Side-chain substitutions in a minibinder against antibiotic biosynthesis monooxygenase

The starting design is a helical minibinder of 78 residues that lays its third helix across a mostly helical surface of its target, an antibiotic biosynthesis monooxygenase from Pseudomonadota. All structures and outcomes here are computed predictions, and none has been confirmed by experiment.

Starting design: VSSYEKEIEELIEELKAEMDYLKDSDISNDDMFDAGMEYVDKVVAVGEKAGDEELKADGRLEAILYMGLKLSEKLRAQ

Target: MSKKLYCIAEFAPKAGREQELFELLMSLEPLTLREDGCVRYRVTRQVKHQQAPTLSKFSIVFNEEWASIEAFEEHCKQPYIAEFFKKYVETPETALTDDCNVRVFSDQI

A model of the two together, with the target as the first chain:
């Protein structure tokens, strides 16, 4: 049986580019939510709060939930995802990020 | 700027105007998506006619991201 997968994708925006990067990432939500096996796909910003005094350079985070690891893997292969990452993460001339990490988690053994 | 680049720019401006209008309307999310994808498909077709893979990929991405932004704004407001 397919195991549900939780994913945290973290982005450190270049100085002055946080709003632009947030909007571009938010633009992916309607397309990704239409993919088979996408349960949750929501980009959020770090909030400054007294109960959360330690701030991360990864001020933008995608909160993702996938019905299976296969669904997540198929998402990563989508041309629009690959093209987005190439332009805004991997290519120095057009990148809006200083750093990006993708972390996956399971609540099942 | 090639005639194909200009044609894509014009399609994207039309897309932007349509998505800006539809975002605040009573249109269903599926119908808004379909309307936006009509423009994306036209952009891809122009890039294919030009025989220029970079123009095609760049145009497709720009169109998809604008449509997606307006859809996401609409969805988050619901």
């Amino acid at each position: 049986m397919s195991k549900k997968l939780y994913c945290i994708a973290e982005f450190a925006p270049k100085a002055g580019r946080e709003q632009e990067l947030f909007e571009l990432l938010m633009s992916l939500e309607p397309l990704t939510l239409r993919e088979d096996g996408c349960v949750r796909y929501r980009v959020t910003r770090q909030v400054k709060h007294q109960q959360a005094p330690t701030l991360s350079k990864f001020s933008i985070v995608f909160n993702e939930e996938w019905a299976s690891i296969e669904a997540f893997e198929e998402h990563c292969k989508q041309p629009y995802i690959a093209e987005f990452f190439k332009k805004y993460v991997e290519t120095p001339e057009t990148a809006l990020t200083d750093d990006c990490n993708v972390r996956v988690f399971s609540d099942q053994i | 700027v090639s005639s194909y680049e200009k044609e894509i720019e014009e399609l994207i401006e039309e897309l932007k105007a349509e998505m800006d209008y539809l975002k605040d309307s009573d249109i269903s999310n599926d119908d808004m998506f379909d309307a936006g994808m009509e423009y994306v498909d036209k952009v891809v077709a122009v890039g294919e006619k030009a025989g220029d893979e970079e123009l095609k990929a760049d145009g497709r991405l720009e169109a998809i991201l604008y449509m997606g932004l307006k859809l996401s704004e609409k969805l988050r407001a619901q």

Along the binder's third helix, L61, I64 and L65 cover a patch that includes target L31, Y80 and F84, while L71, S72 and L75 gather around target P30. Salt bridges flank this region, joining binder R60 to target E83, binder R76 to target E29, and binder D30, on the second helix, to target R34. Below, residues belong to the binder unless marked as the target's. Each variant is made from and compared with the incumbent, the best design so far.

What does G68→A do, given that this third-helix glycine only grazes target M26, S27, P30 and L31? Predicted binding is much weaker. The alanine presses against target S27 and L31, and S72 loses its hydrogen bonds to the target. The helix probably lies too close here to accommodate a methyl group easily.

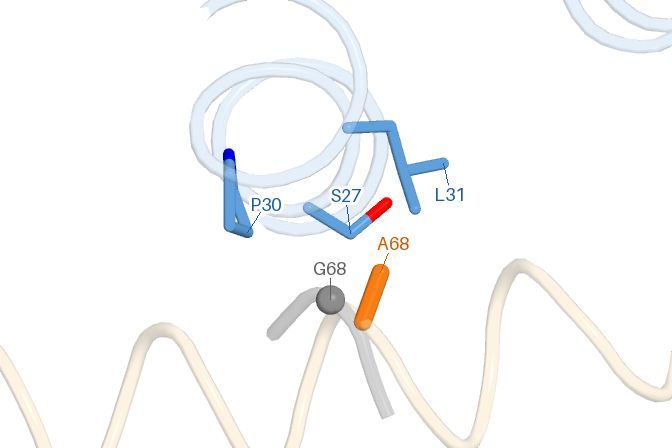
G68→A beside target S27, P30 and L31, with the old side chain gray, the new one orange and target residues blue. Throughout, dashed lines are the polar contacts of just the one model drawn; the text goes by what most predictions agree on, which may be fewer bonds.

S72 touches target M26 and P30 and hydrogen-bonds to target E29 and the M26 backbone. How does S72→A fare? Computed binding goes up, and this variant becomes the incumbent. Alanine gives up the hydrogen bonds but still meets target M26 and P30, suggesting that nonpolar contact is worth more here than a hydroxyl.

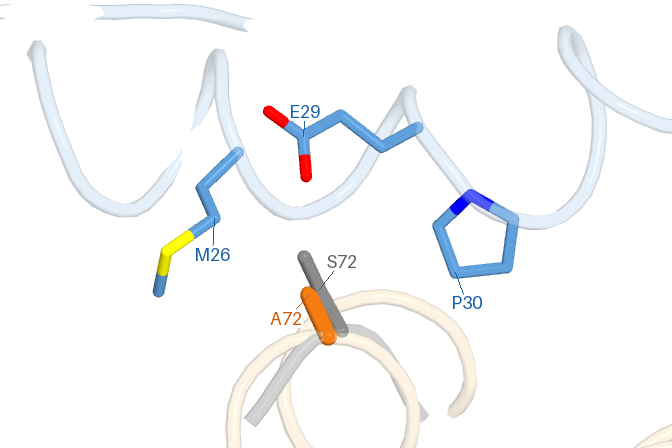
S72→A beside target M26, E29 and P30.

What follows from A57→R + I64→R + A72→Y, where A57 touches target E83, I64 target L31 and Y80, and A72 target M26 and P30? The combination is predicted to be deleterious. R57 approaches the like charge of target K86, R64 loses target L31, and Y72 adds contact with target E29. Repulsion, lost packing or bulk could each contribute, and this variant cannot separate them.

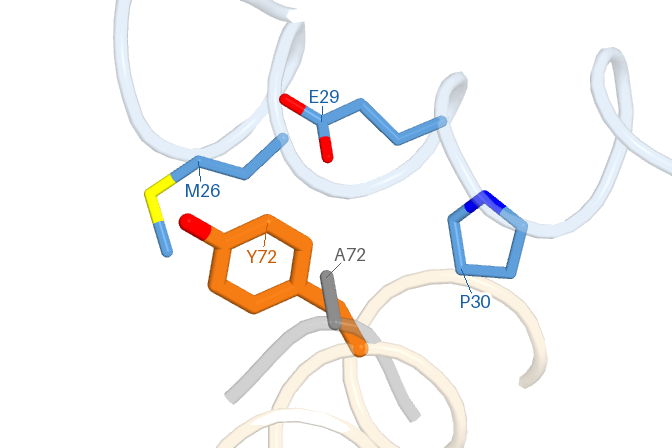
A72→Y beside target M26, E29 and P30.

G68 and A72 lie by target M26 and P30, while R76 pairs with target E29 and reaches target M26, R42 and V43. What happens with G68→T + A72→Q + R76→D? Computed binding goes down sharply. The binder cannot be placed reliably, so its contacts are unknown. Crowding at position 68 and an acid near target E29 are both plausible causes.

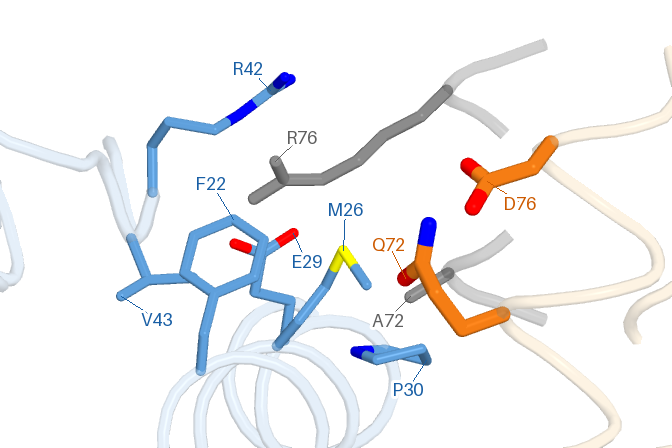
R76→D + A72→Q among target F22, M26, E29, P30, R42 and V43.

L61 rests against target E83 and F84. What is the effect of L61→Y? Predicted binding is far weaker. Tyrosine hydrogen-bonds to the backbone of target Y80 and F84, but R60 loses its salt bridge, and A57 and I64 lose contacts too. The larger ring seems to fit only at its neighbors' expense.

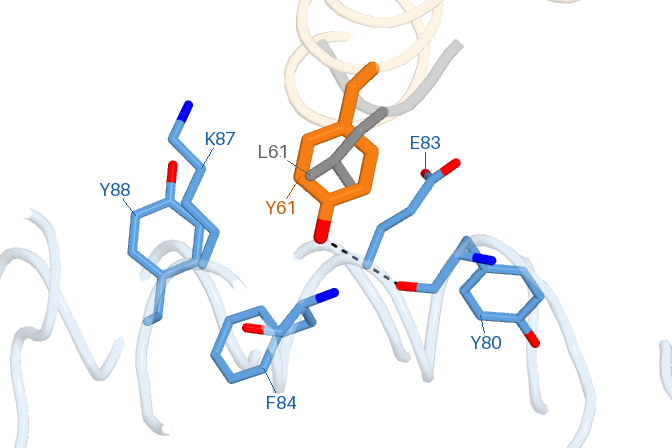
L61→Y among target Y80, E83, F84, K87 and Y88.

How does R76→Y compare, when the arginine pairs with target E29 but also sits near the positive target R42? It is predicted to be neutral, and the incumbent stays. Tyrosine touches target M26 and hydrogen-bonds to target E29. Losing the salt bridge may be offset by that bond and by relief from repulsion.

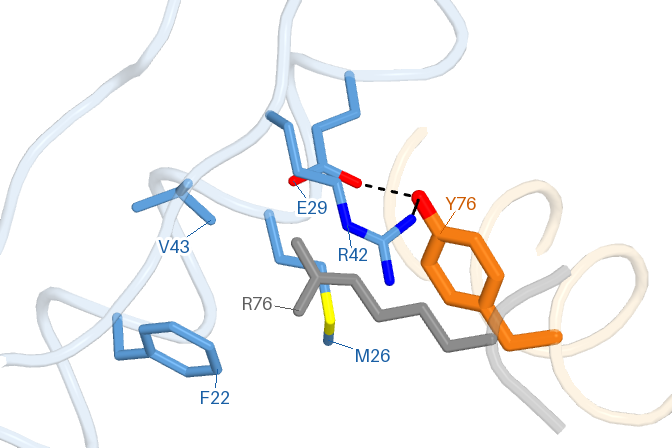
R76→Y among target F22, M26, E29, R42 and V43.

A57 meets target E83 at one end of the interface. What does A57→F bring? Computed binding goes down. The ring finds no additional partner, while I64 loses target Y80 and L65 loses target S27. Bulk here may shift the seating of the helix.

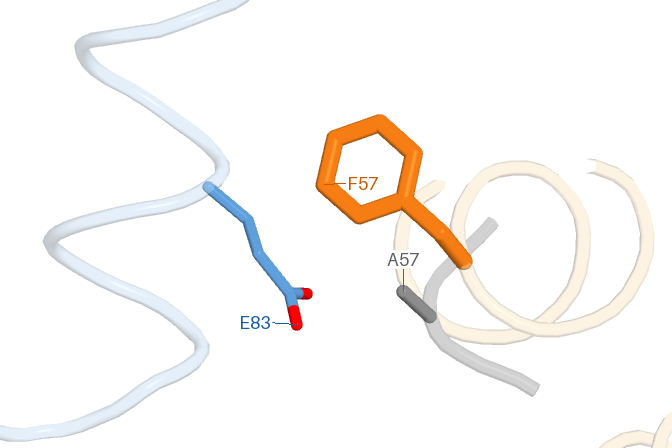
A57→F beside target E83.

What about A72→L, which enlarges the side chain lying against target M26 and P30? Predicted binding is stronger, making this the new incumbent. Leucine keeps both partners. Elsewhere R60 gains target P79, L65 exchanges target S27 for L28, and L69 loses target E23. A larger nonpolar group probably covers the methionine and proline more fully.

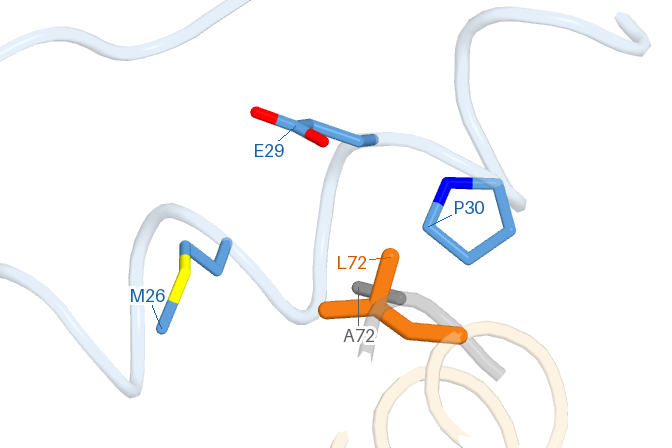
A72→L beside target M26, E29 and P30.

On the second helix, D30 forms a salt bridge with target R34. What comes of D30→Y? The substitution is predicted to be strongly deleterious. Tyrosine lies against the arginine, but a neutral ring apparently cannot replace the attraction between opposite charges.

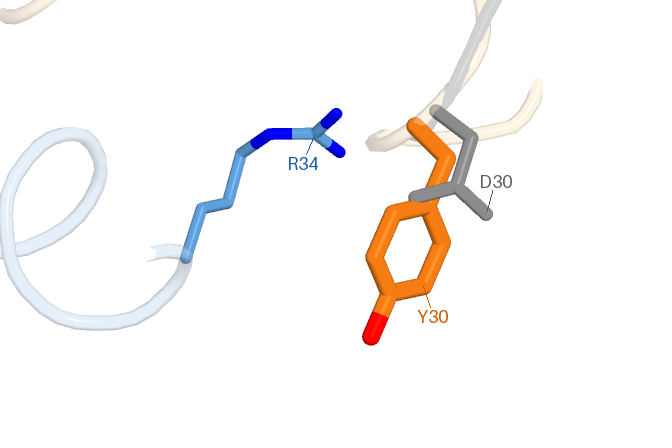
D30→Y beside target R34.

And what of D30→W, which puts tryptophan in place of that same salt-bridging aspartate? Predicted binding is again much weaker. The ring contacts target R34, and L72 loses target P30. The shared result points to the missing carboxylate as the likely cause.

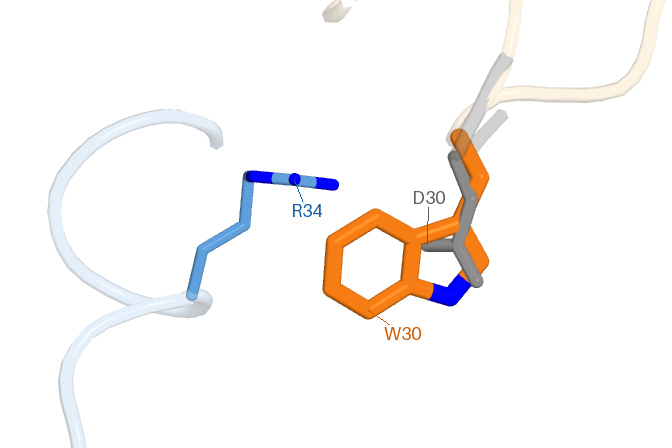
D30→W beside target R34.

In the incumbent, G68 brushes target S27, P30 and L31. Where does G68→S lead? Computed binding goes down. Serine hydrogen-bonds to the backbone of target S27 and touches target L31, while L65 loses target L28. The bond may partly repay the cost of crowding, although alanine's larger loss comes from a different incumbent.

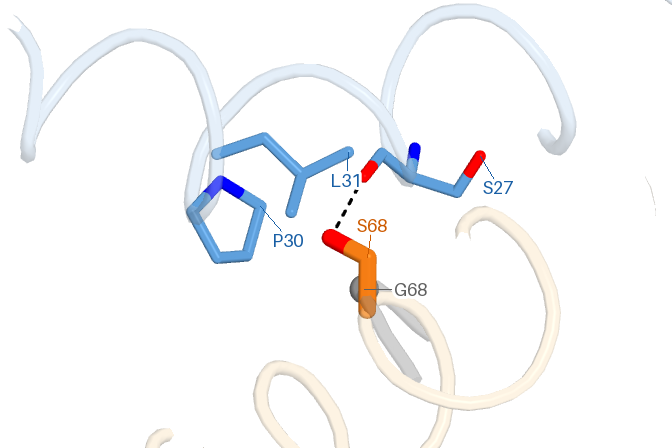
G68→S beside target S27, P30 and L31.

V1 sits in a loop at the start of the chain, without lasting target contact. What does V1→M do? Predicted binding is about the same, and the incumbent is retained. Methionine finds no steady partner either, which presumably explains the result.

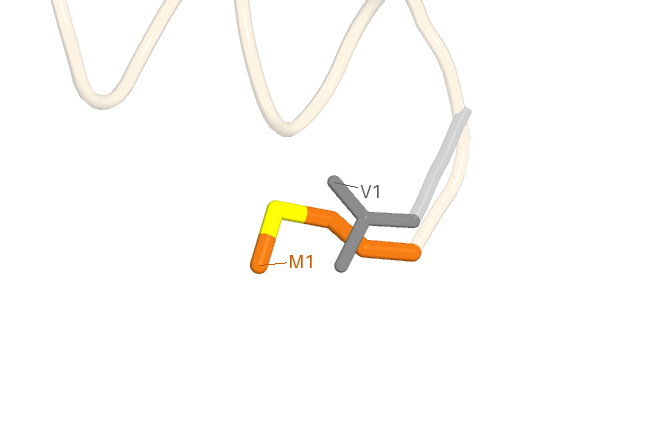
V1→M, with no target residue near enough to draw.

L61 now lies against target F84 and K87. How does L61→R turn out? Computed binding goes down steeply, and no dependable arrangement of the complex emerges. A positive charge is probably ill suited to a site between a phenylalanine and a lysine.

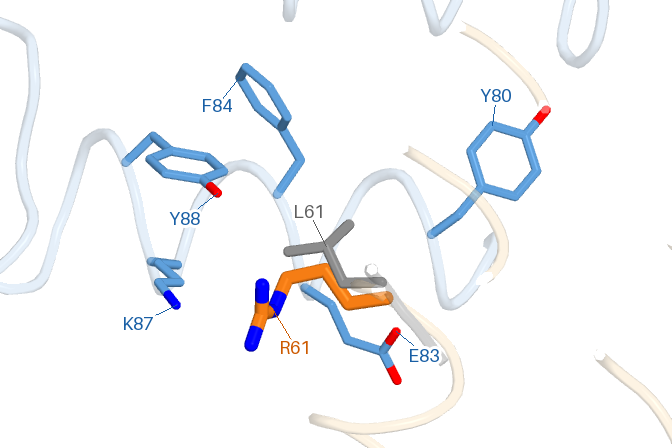
L61→R among target Y80, E83, F84, K87 and Y88.

What does I64→R do by itself, replacing an isoleucine that spans target L31 and Y80? It is predicted to be highly deleterious. Arginine retains target Y80 but loses target L31, and likely pays a price for bringing charge into a nonpolar patch. The contacts do not explain why the earlier combination containing it suffers less.

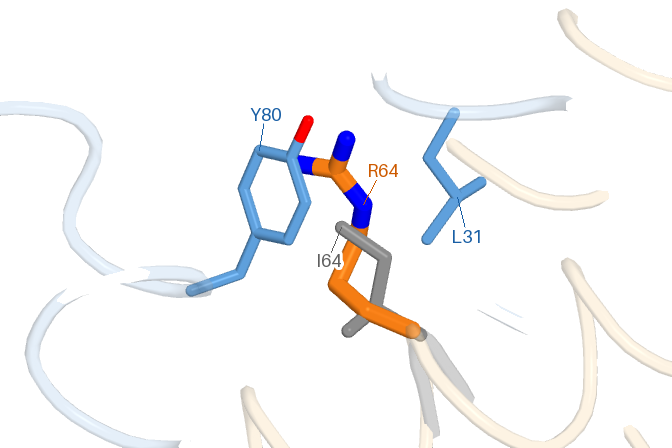
I64→R beside target L31 and Y80.

L71 leans on target P30. What is the result of L71→K? Predicted binding is far weaker. Lysine still reaches the proline, but its charge comes close to target R34. Repulsion, together with the loss of leucine's hydrophobic surface, is a likely explanation.

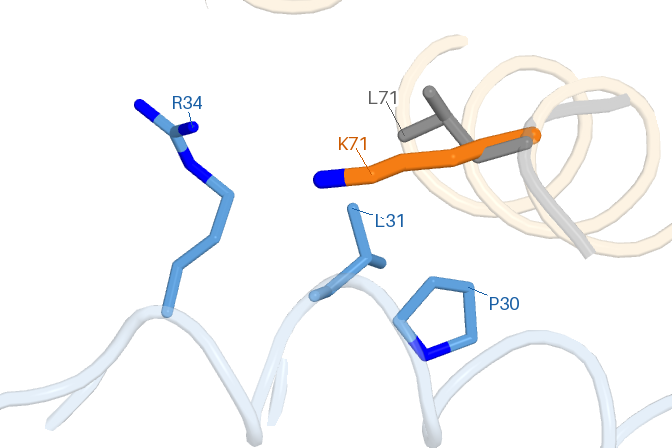
L71→K beside target P30, L31 and R34.

V1 has no steady partner, R60 touches target P79 and pairs with target E83, and L75 only skims target P30. How does V1→M + R60→Y + L75→I fare? The combination is predicted to be beneficial and becomes the incumbent. Y60 gives up the salt bridge, lies against target P79 and Y80, and hydrogen-bonds to the latter's backbone. D58 gains a salt bridge with target K87, and L65 recovers target S27, while A57 loses target E83. Contacts at M1 and I75 are unchanged, and V1→M alone is predicted to be neutral, but no variant separates the effects at positions 60 and 75.

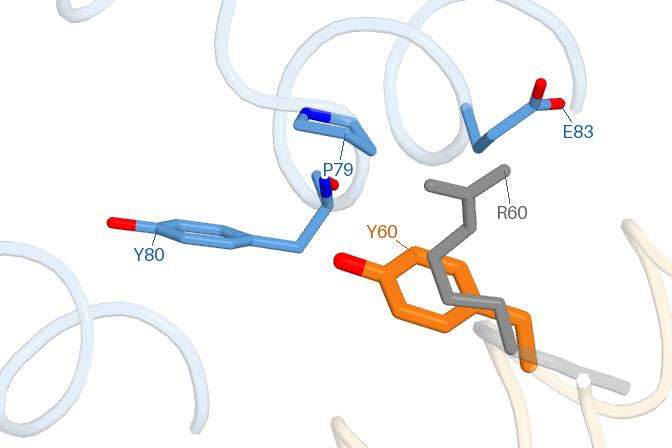
R60→Y beside target P79, Y80 and E83.

With L61 now touching target E83, F84, K87 and Y88, what does L61→I change? Computed binding is essentially level, so leucine stays. Isoleucine keeps target E83 and F84 and trades the others for target Y80. Similar size and hydrophobicity seem to matter more than where the side chain branches.

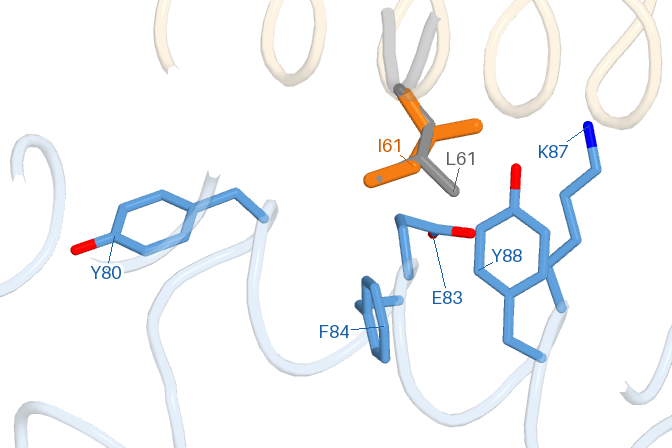
L61→I among target Y80, E83, F84, K87 and Y88.

I64 still spans target L31 and Y80. What happens with I64→F? Predicted binding is weaker. Phenylalanine keeps both partners, but D58 loses its salt bridge and L65 loses target S27. The ring has suitable chemistry, yet its bulk may nudge the helix out of position.

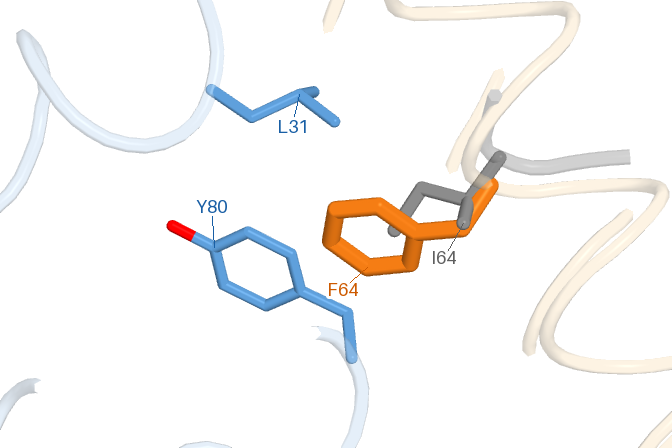
I64→F beside target L31 and Y80.

Y60 engages target P79 and Y80, G68 lies just within reach of target S27, P30 and L31, and L69 grazes target E23 and S27. What does Y60→V + G68→S + L69→H give? Computed binding goes down greatly. S68 and H69 both hydrogen-bond to target S27, but V60 has no lasting contact, D58 loses its salt bridge and L65 loses target S27. The new bonds apparently cannot cover these losses. G68→S is predicted to be deleterious alone in an earlier incumbent, though its share here is unknown.

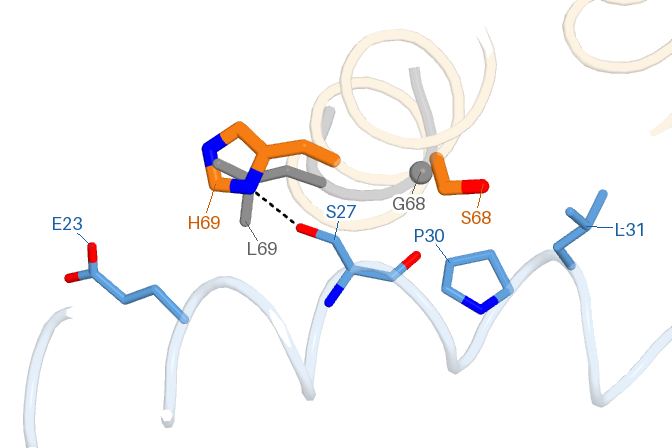
G68→S + L69→H beside target E23, S27, P30 and L31.

The best design overall carries V1→M + R60→Y + S72→L + L75→I relative to the start. Its predicted binding is much stronger than the starting design's, and its interface is modelled with confidence.

Final design: MSSYEKEIEELIEELKAEMDYLKDSDISNDDMFDAGMEYVDKVVAVGEKAGDEELKADGYLEAILYMGLKLLEKIRAQ

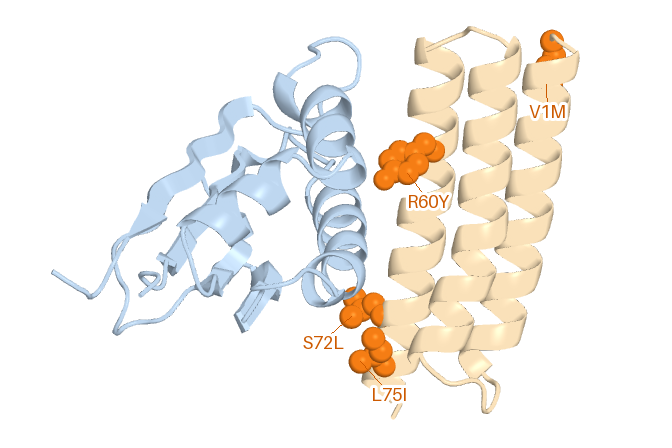
The final complex, with the target pale blue, the binder pale orange and side chains that differ from the start as orange spheres.

Against this target, the predictions favor a closely seated helix with an aliphatic face: leucine or isoleucine at 61 against target F84, isoleucine at 64 against target L31 and Y80, leucines at 71 and 72 around target P30, and glycine at 68 where space appears tight. L65 and F33 also make contact, though neither is varied. Tyrosine at 60, against target P79 and Y80, is favored as part of a combination. At the rim, the predictions favor aspartate at 30 opposite target R34, while position 76 accepts arginine or tyrosine as a partner for target E29. They disfavor positive charge at 61, 64 and 71, aromatic rings at 30, 57, 61 and 64, and even small side chains at 68.